The target is a bacterial N-acetyltransferase domain-containing protein.

Target sequence: MVEISGNKVVLKKATDKDINELYFWKYEEKKQEAKKWNGPYIPEEKVTKEEYEKTWEEEIFPNIPASLVIKSEGKAIGYVGSYWVGRNTNWLETGIVIYDSDFWNGGYGSEAYKLWIDYLFTSTTVHRLGMSTWSGNVRMMKVAAKLGMKEEARIRDARIVNGEYFDAIKMGILKKEWVQKGFSIFSL

Starting minibinder sequence: MSEALEKIRDEFLKEIKKILKSDDDNMDIGSAFLHSAVQAILAIKDEKKKRKIANIKEEFYKKLREKGGDISKKELKEMILEYAEKIVKVLEEK

Here is the predicted structure of the unmutated complex.
């Protein structure tokens, strides 16, 4: 069972309770503040709870989950995730969502993302990790940059958010760069 | 060797046995070994043993990267057995 403890958060395999809490945040919570920043240009259609539960069974490698829940103070506040861009070259991208806006300040997201990147680099054969965002999400770009990710692509005016054009942004980091920064809690 | 370290060794070796029997592709097999080493590291309290095992794990990763696509499944499994033995020796140190 995967469990990774930091100072502020724990990343773990989601329980049924965690999945129910995240389903509420994703599809039922009234304000949907997180959607304003996390892929607002992506249409989101509600799926059944059963369909949502099955997505939590996805693995990127045998026994390595594609996603982990972010827990803090006993609450499921969000998740970290991953998906293949190119499986044949071990090209993985990562993501993070904090649904509960009470946890947007104070470093919860930054810690969770750092733990996730480190887990993926230390537990798998991947040699790089990427992420995709948009030019309006300056906070996410700064978090990624602070962890050592570099901007690798900017596709001008490729996203529309509230009727306005923004750039699609890709950032990434190599495992050798991650190791050189000394961020790893597994490679002490 | 403590009872806790014996349990960690036994669980690690159980996973290694599964890996050695697997027909998964080489990157899945390589990741399964790295993951098994990480699970052992997370369970260990002794910081010196954790560091030694983490170094062995990273040496395995580097060697696998050097081989690229040239490593056969047989070669990979032999390398996994070699590095698993190094990890077991650290777990068994007094």
């Amino acid at each position: 069972m995967v469990e990774i403890s930091g100072n502020k958060v724990v990343l773990k395999k989601a329980t049924d309770k965690d999945i129910n809490e995240l389903y509420f945040w994703k599809y039922e919570e009234k304000k949907q503040e997180a959607k304003k920043w996390n892929g607002p240009y992506i249409p989101e259609e509600k799926v059944t709870k059963e369909e949502y539960e099955k997505t939590w069974e996805e693995e990127i490698f045998p026994n390595i989950p594609a996603s982990l829940v972010i827990k803090s103070e006993g609450k499921a506040i969000g998740y970290v995730g991953s998906y293949w861009v190119g499986r044949n070259t071990n090209w993985l991208e990562t993501g993070i969502v904090i649904y509960d806006s009470d946890f947007w300040n104070g470093g919860y997201g930054s810690e969770a993302y750092k733990l996730w990147i480190d887990y993926l680099f230390t537990s798998t054969t991947v040699h790089r990790l990427g992420m995709s965002t948009w030019s309006g999400n300056v906070r996410m770009m700064k978090v990624a940059a602070k962890l050592g990710m570099k901007e690798e692509a900017r596709i001008r005016d490729a996203r529309i958010v509230n009727g306005e054009y923004f750039d699609a942004i890709k950032m990434g980091i190599l495992k050798k760069e991650w190791v050189q920064k000394g961020f790893s809690i597994f490679s002490l | 060797m403590s009872e806790a370290l014996e349990k960690i060794r036994d669980e690690f070796l159980k996973e290694i046995k599964k890996i050695l029997k697997s027909d998964d592709d080489n990157m899945d097999i390589g990741s399964a070994f790295l993951h098994s080493a990480v699970q052992a590291i997370l369970a260990i309290k002794d910081e010196k043993k954790k560091r030694k095992i983490a170094n062995i794990k990273e040496e395995f990763y580097k060697k696998l990267r050097e081989k690229g696509g040239d490593i056969s499944k047989k070669e990979l499994k032999e390398m996994i057995l070699e590095y698993a033995e190094k990890i077991v020796k650290v777990l068994e140190e007094k």

All structures and binding changes described here are computed, not measured in an experiment.

Step 1 is M27Q+L42M, both in the binder's second helix. M27 rests against the target's N90 and T125, while L42 only grazes its E3. The pair is predicted to boost binding and is carried forward. Q27 lies against the target's R87 and hydrogen bonds to it, and M42 meets the target's F186. An amide may suit that polar loop, and a flexible methionine the aromatic ring, but neither substitution can be credited alone.

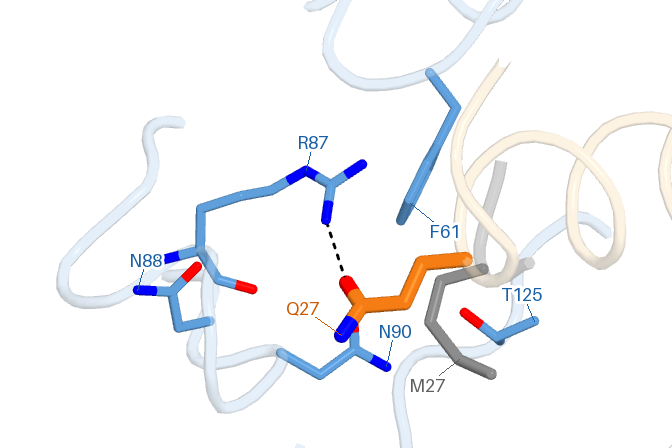
M27Q, with the old side chain in gray, the new one in orange, and target residues including R87, N90 and T125 in blue. Throughout, dashed lines are the polar contacts of just the one model drawn; the description keeps to bonds found in a majority of the models.

Step 2 tries D28S in helix 2, where the aspartate touches the target's P62 and forms a salt bridge with its R87. Predicted binding is improved, so S28 stays. Serine keeps both partners, now holding R87 by a hydrogen bond, while the binder's Q27 shifts from R87 to the target's N90 and T125. A small, neutral side chain may fit here more comfortably than a charged one.

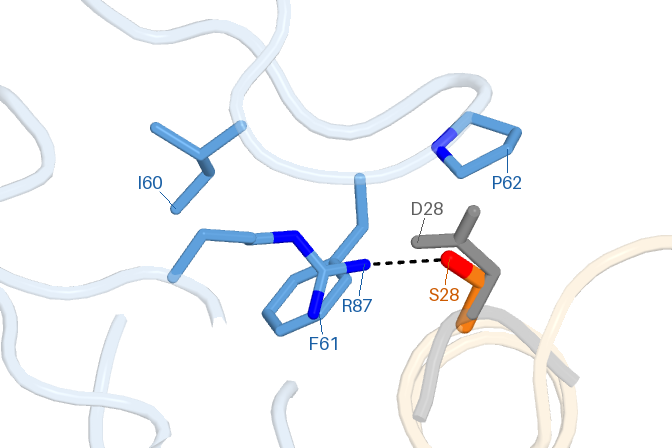
D28S beside the target's F61, P62 and R87.

Step 3 is D24W+R51M. D24, in the loop before helix 2, brushes the target's P62, and R51 in helix 3 just reaches the target's L188. The combination is predicted to be neutral and is not kept. W24 settles against P62, while M51 remains at the fringe. Aromatic rings often pair well with proline, but here the added contact brings no evident net gain.

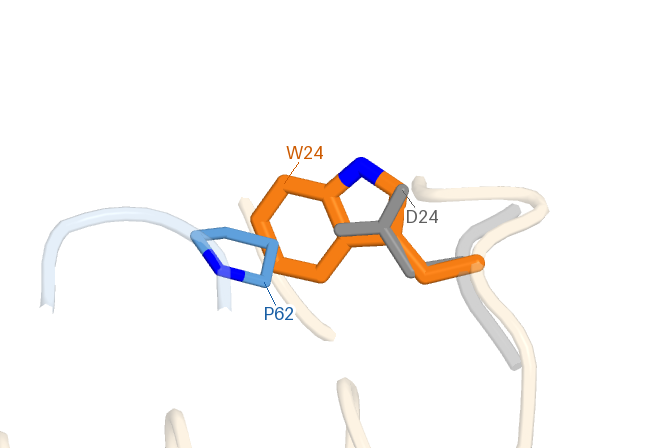
D24W next to the target's P62.

Step 4 makes the substitution Q39L in helix 2, at a glutamine with no lasting hold on the target. This is predicted to be beneficial, and L39 joins the best design so far. The leucine only skims the target's M1 and V2, and the binder's K57 is no longer close to the like charge of the target's K175. Less repulsion or leucine's preference for helices could contribute, though the contacts offer no firm explanation.

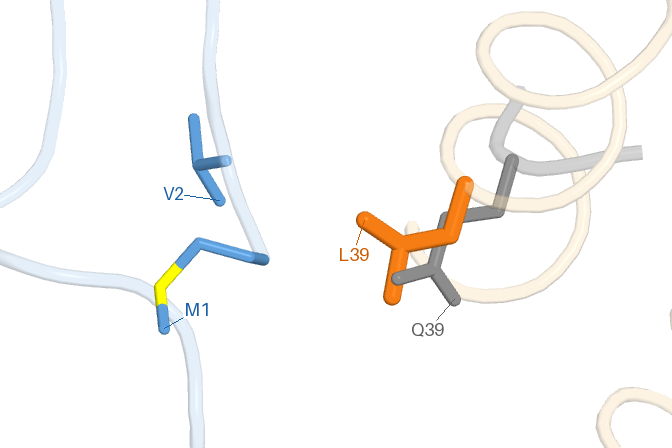
Q39L near the target's M1 and V2.

Step 5 combines L39F+E58G. L39 lightly touches the target's M1 and V2, and E58 in helix 3 forms a salt bridge with the target's K175. Predicted binding is sharply reduced, and both substitutions are dropped. The binder can no longer be placed reliably, so its contacts are unknown. Glycine removes the charge and may loosen the helix, but the bulky phenylalanine could also be responsible.

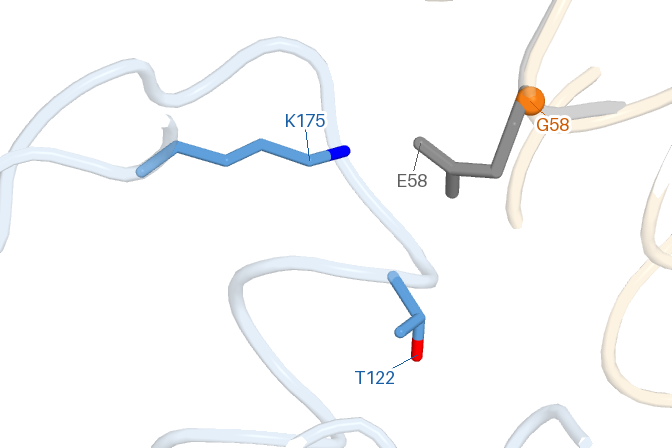
E58G, with the variant laid onto the earlier design's pose, beside the target's T122 and K175.

Step 6 is D24Y+A32S+I80V. D24 makes glancing contact with the target's P62, while A32 in helix 2 and I80 in helix 4 have no regular partner on the target. The trio is predicted to be helpful, and all three are retained. Y24 lies against P62, S32 just reaches it, and V80 stays out of the interface. A ring on proline is a tempting explanation, but tryptophan made that contact in step 3 without a net gain, so the other substitutions may matter too.

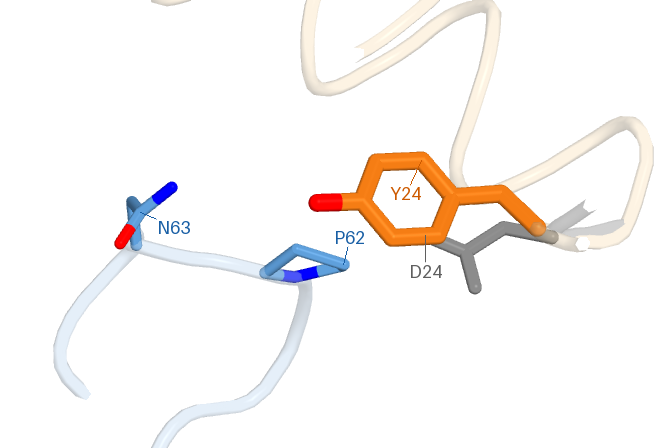
D24Y with the target's P62 and N63.

Step 7 tests S28Y+L39I. S28 touches the target's P62 and hydrogen bonds to its R87, and L39 skims the target's N-terminus. Together they are predicted to diminish binding greatly and are discarded. Y28 keeps serine's partners and adds the target's F61, the binder's H35 gains the target's N63, and I39 loses touch. More contact is evidently no guarantee of a better design. Tyrosine may crowd the site, or the beta-branched isoleucine may sit poorly in the helix.

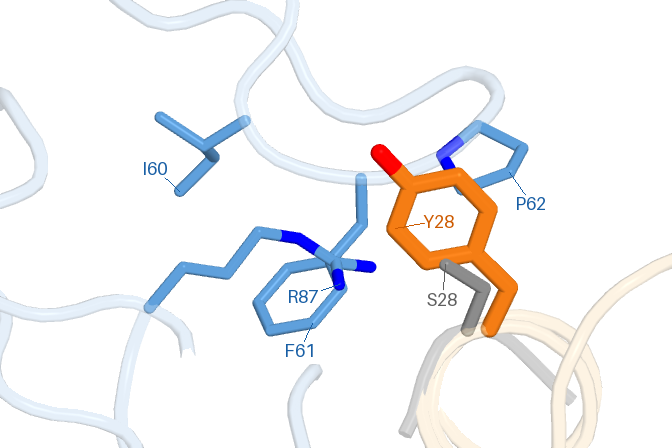
S28Y among the target's F61, P62 and R87.

Step 8 is H35D, in the middle of helix 2. In the best design so far, H35 nestles among the target's I64, Y119 and S123, with a hydrogen bond to Y119 and a backbone-to-backbone one to S123. The substitution is predicted to be highly deleterious, so histidine stays. The binder adopts a different pose, where D35 touches the target's T125 and forms a salt bridge with its K175. A short, charged side chain probably cannot replace a ring in this partly hydrophobic site.

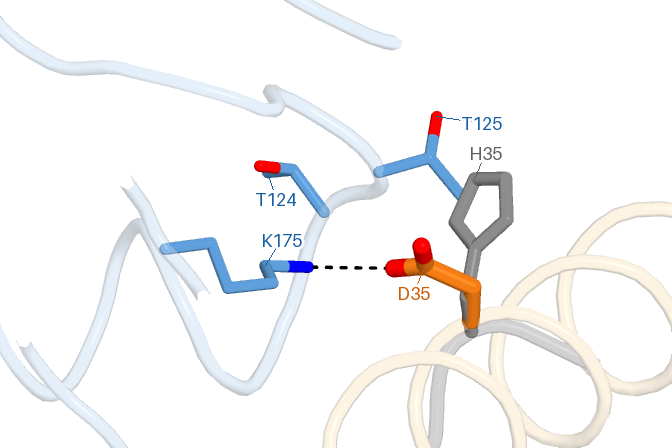
H35D, with the old binder laid onto the new pose, near the target's T124, T125 and K175.

Step 9 tries K18H+H35Q+M42I. K18 in helix 1 grazes the target's N63, H35 occupies the site just described, and M42 now rests on the target's I4. Predicted binding is much reduced, and none is kept. The pose changes again: Q35 hydrogen bonds to the target's K175 and the backbone of its T122 and T124, I42 meets its F61 and T125, and H18 has no stable partner. The effects cannot be separated, but step 8 makes the loss of histidine a likely cause.

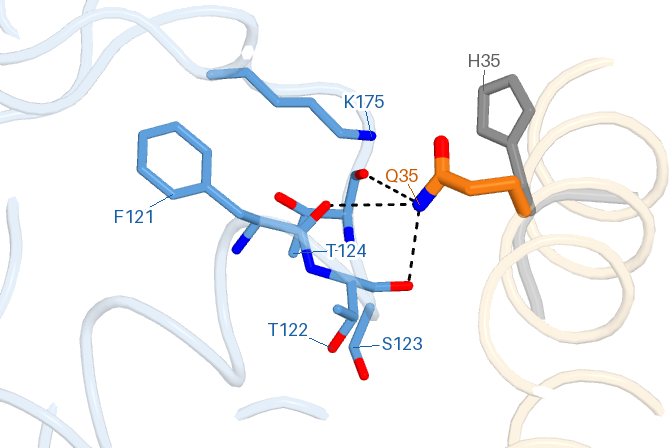
H35Q, with the old binder laid onto the new pose, near the target's T122, T124 and K175.

Step 10 is Q27R. At this point Q27 hydrogen bonds to the target's R87 and the backbone of its N88, and leans on its N90. Arginine is predicted to be harmful and is not adopted. It keeps the N88 bond and adds one to N90, but puts a positive charge beside R87. The binder's K57 is also near the target's K175 again. Repulsion plausibly outweighs the new contacts.

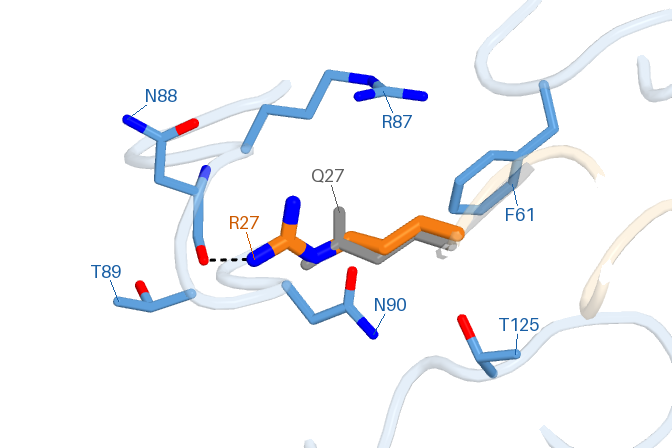
Q27R alongside the target's R87, N88 and N90.

Step 11 makes S31T in helix 2. The serine sits against the target's F61 and T124 and hydrogen bonds to both the side chain and backbone of its T125. Adding this one methyl group is predicted to diminish binding severely, so S31 remains. Threonine preserves those contacts and reaches the target's I64, but the binder's H35 no longer presses on the target's S123, and the binder's K57 nears the target's K175. The site may be too tight for a branched residue, although the contact changes look modest for so large an effect.

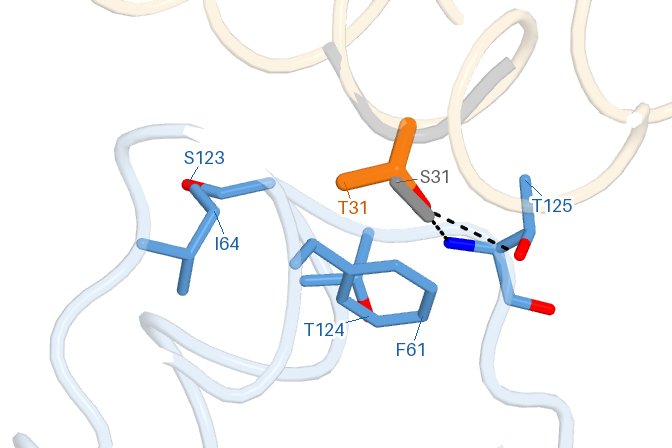
S31T amid the target's F61, I64, T124 and T125.

Step 12 is V38S, at a helix 2 valine that touches the target's T122 and S123. Predicted binding is essentially unchanged, and the design keeps valine. S38 hydrogen bonds to S123, the binder's H35 loses its packing against that residue, and L39 closes on the target's V2. These gains and losses may simply cancel.

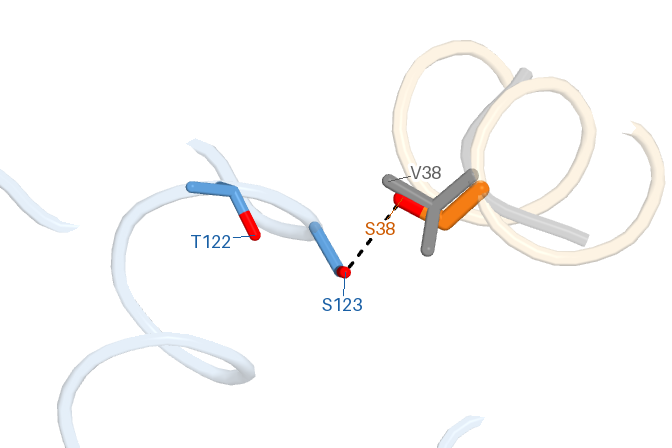
V38S facing the target's T122 and S123.

Step 13 tests L34F in helix 2, where leucine lies along the target's S123, T124 and T125. The change is predicted to be deleterious and is set aside. F34 covers the same residues, but the binder's S31 loses its contact with T124 and its bond to the T125 backbone. Contacts also shift at the binder's Q27 and Y61. The larger ring seems to disturb the close fit around S31.

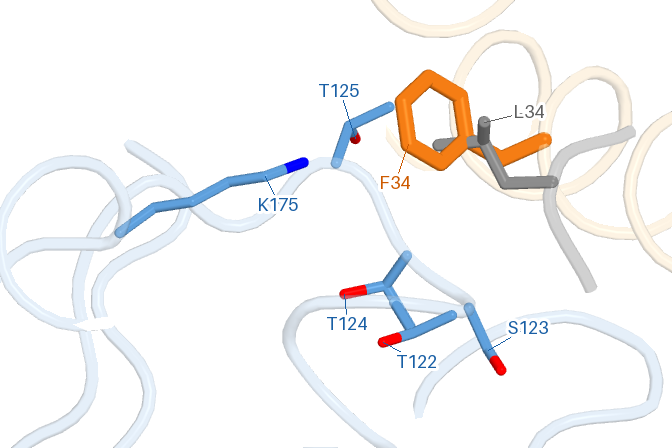
L34F along the target's S123, T124 and T125.

Step 14 pairs Q27M+E58I. Q27 hydrogen bonds to the target's R87 and N88, and E58 offsets the charge of the target's K175. Predicted binding is reduced, leaving the best design so far as it was. M27 touches the target's F61, R87, N88 and N90 without hydrogen bonding, I58 finds no steady partner, and the binder's V38 parts from the target's T122. Losing the polar interactions at either position could explain the result.

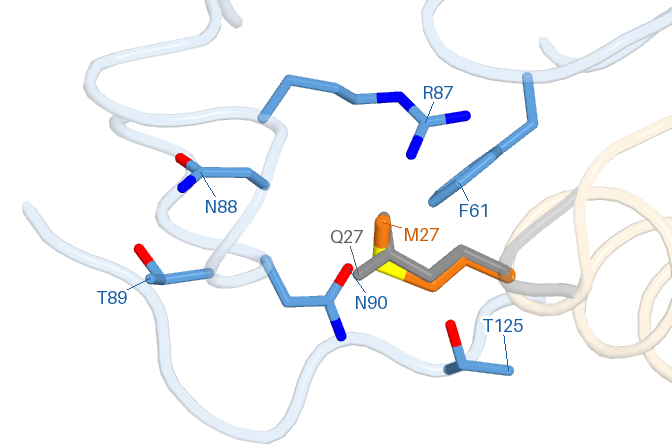
Q27M by the target's F61, R87, N88 and N90.

Step 15 is K18E+R65K. K18 just reaches the target's N63, while R65 in helix 3 lies against the target's H127. The pair is predicted to be harmless, but offers no gain and is not kept. E18 hydrogen bonds to N63, and K65 lets go of H127. The binder's E58 and Y61 lose the target's K175 and T125, respectively, while L39 settles on its V2. The changes may balance, and the E58 salt bridge appears dispensable in this setting.

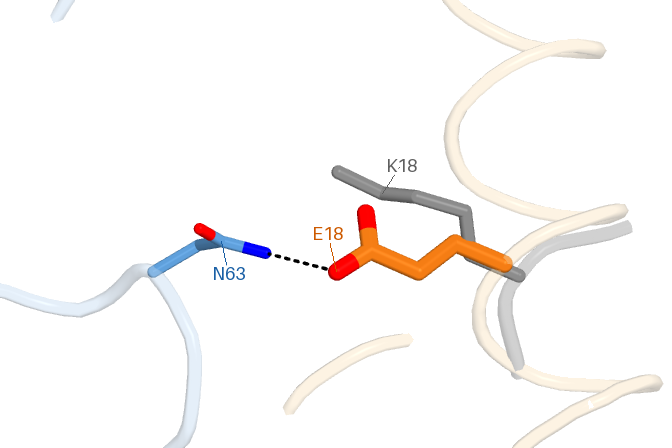
K18E opposite the target's N63.

Step 16 tries R65A, trimming away the side chain that rests on the target's H127. This is predicted to be neutral, and R65 is left in place. Alanine makes no lasting contact with the target, which suggests that arginine's contact with H127 contributes little.

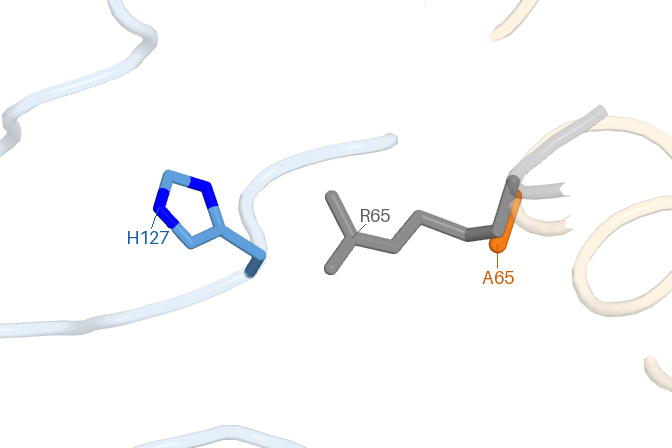
R65A near the target's H127.

The best design overall comes from step 6 and carries D24Y+M27Q+D28S+A32S+Q39L+L42M+I80V. Its predicted binding is greatly improved over the start, and its interface is modelled with confidence.

Final sequence: MSEALEKIRDEFLKEIKKILKSDYDNQSIGSSFLHSAVLAIMAIKDEKKKRKIANIKEEFYKKLREKGGDISKKELKEMVLEYAEKIVKVLEEK

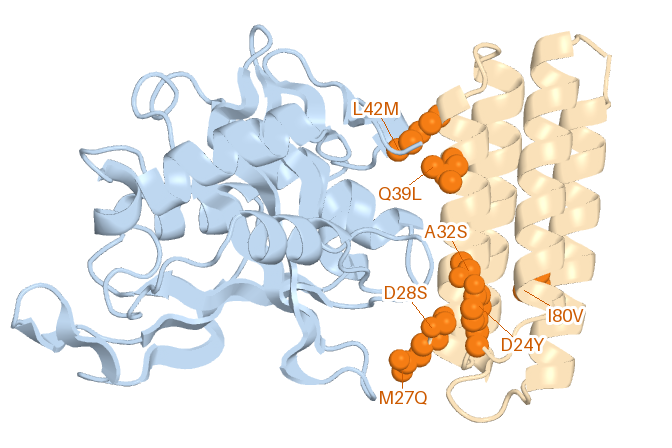
The final complex, with the target in pale blue, the binder in pale orange, and side chains that differ from the start as orange spheres.

For this target, the predictions favor a helix fitted closely against the target's T122 to T125 and the nearby F61 and I64. Binder positions 31, 34 and 35 appear to carry that fit. Position 31 prefers a small serine that hydrogen bonds to the target's T125, position 34 prefers leucine to an aromatic ring, and position 35 prefers a histidine that both packs and hydrogen bonds at the target's Y119. Around the target's R87, the favored arrangement is neutral, polar Q27 and S28 beside a salt bridge from the binder's D25.

Toward the binder's edges, the predictions favor leucine over glutamine at 39, while Y24 and M42 add packing whose separate value is untested. Position 38 accepts valine or serine, and 65 can be as small as alanine. Keeping E58 opposite the target's K175 is prudent, though the evidence is mixed. The predictions argue against extra bulk at 31 or 34, and possibly 28, against a positive charge at 27, and against giving up H35, since both variants without it take a different pose.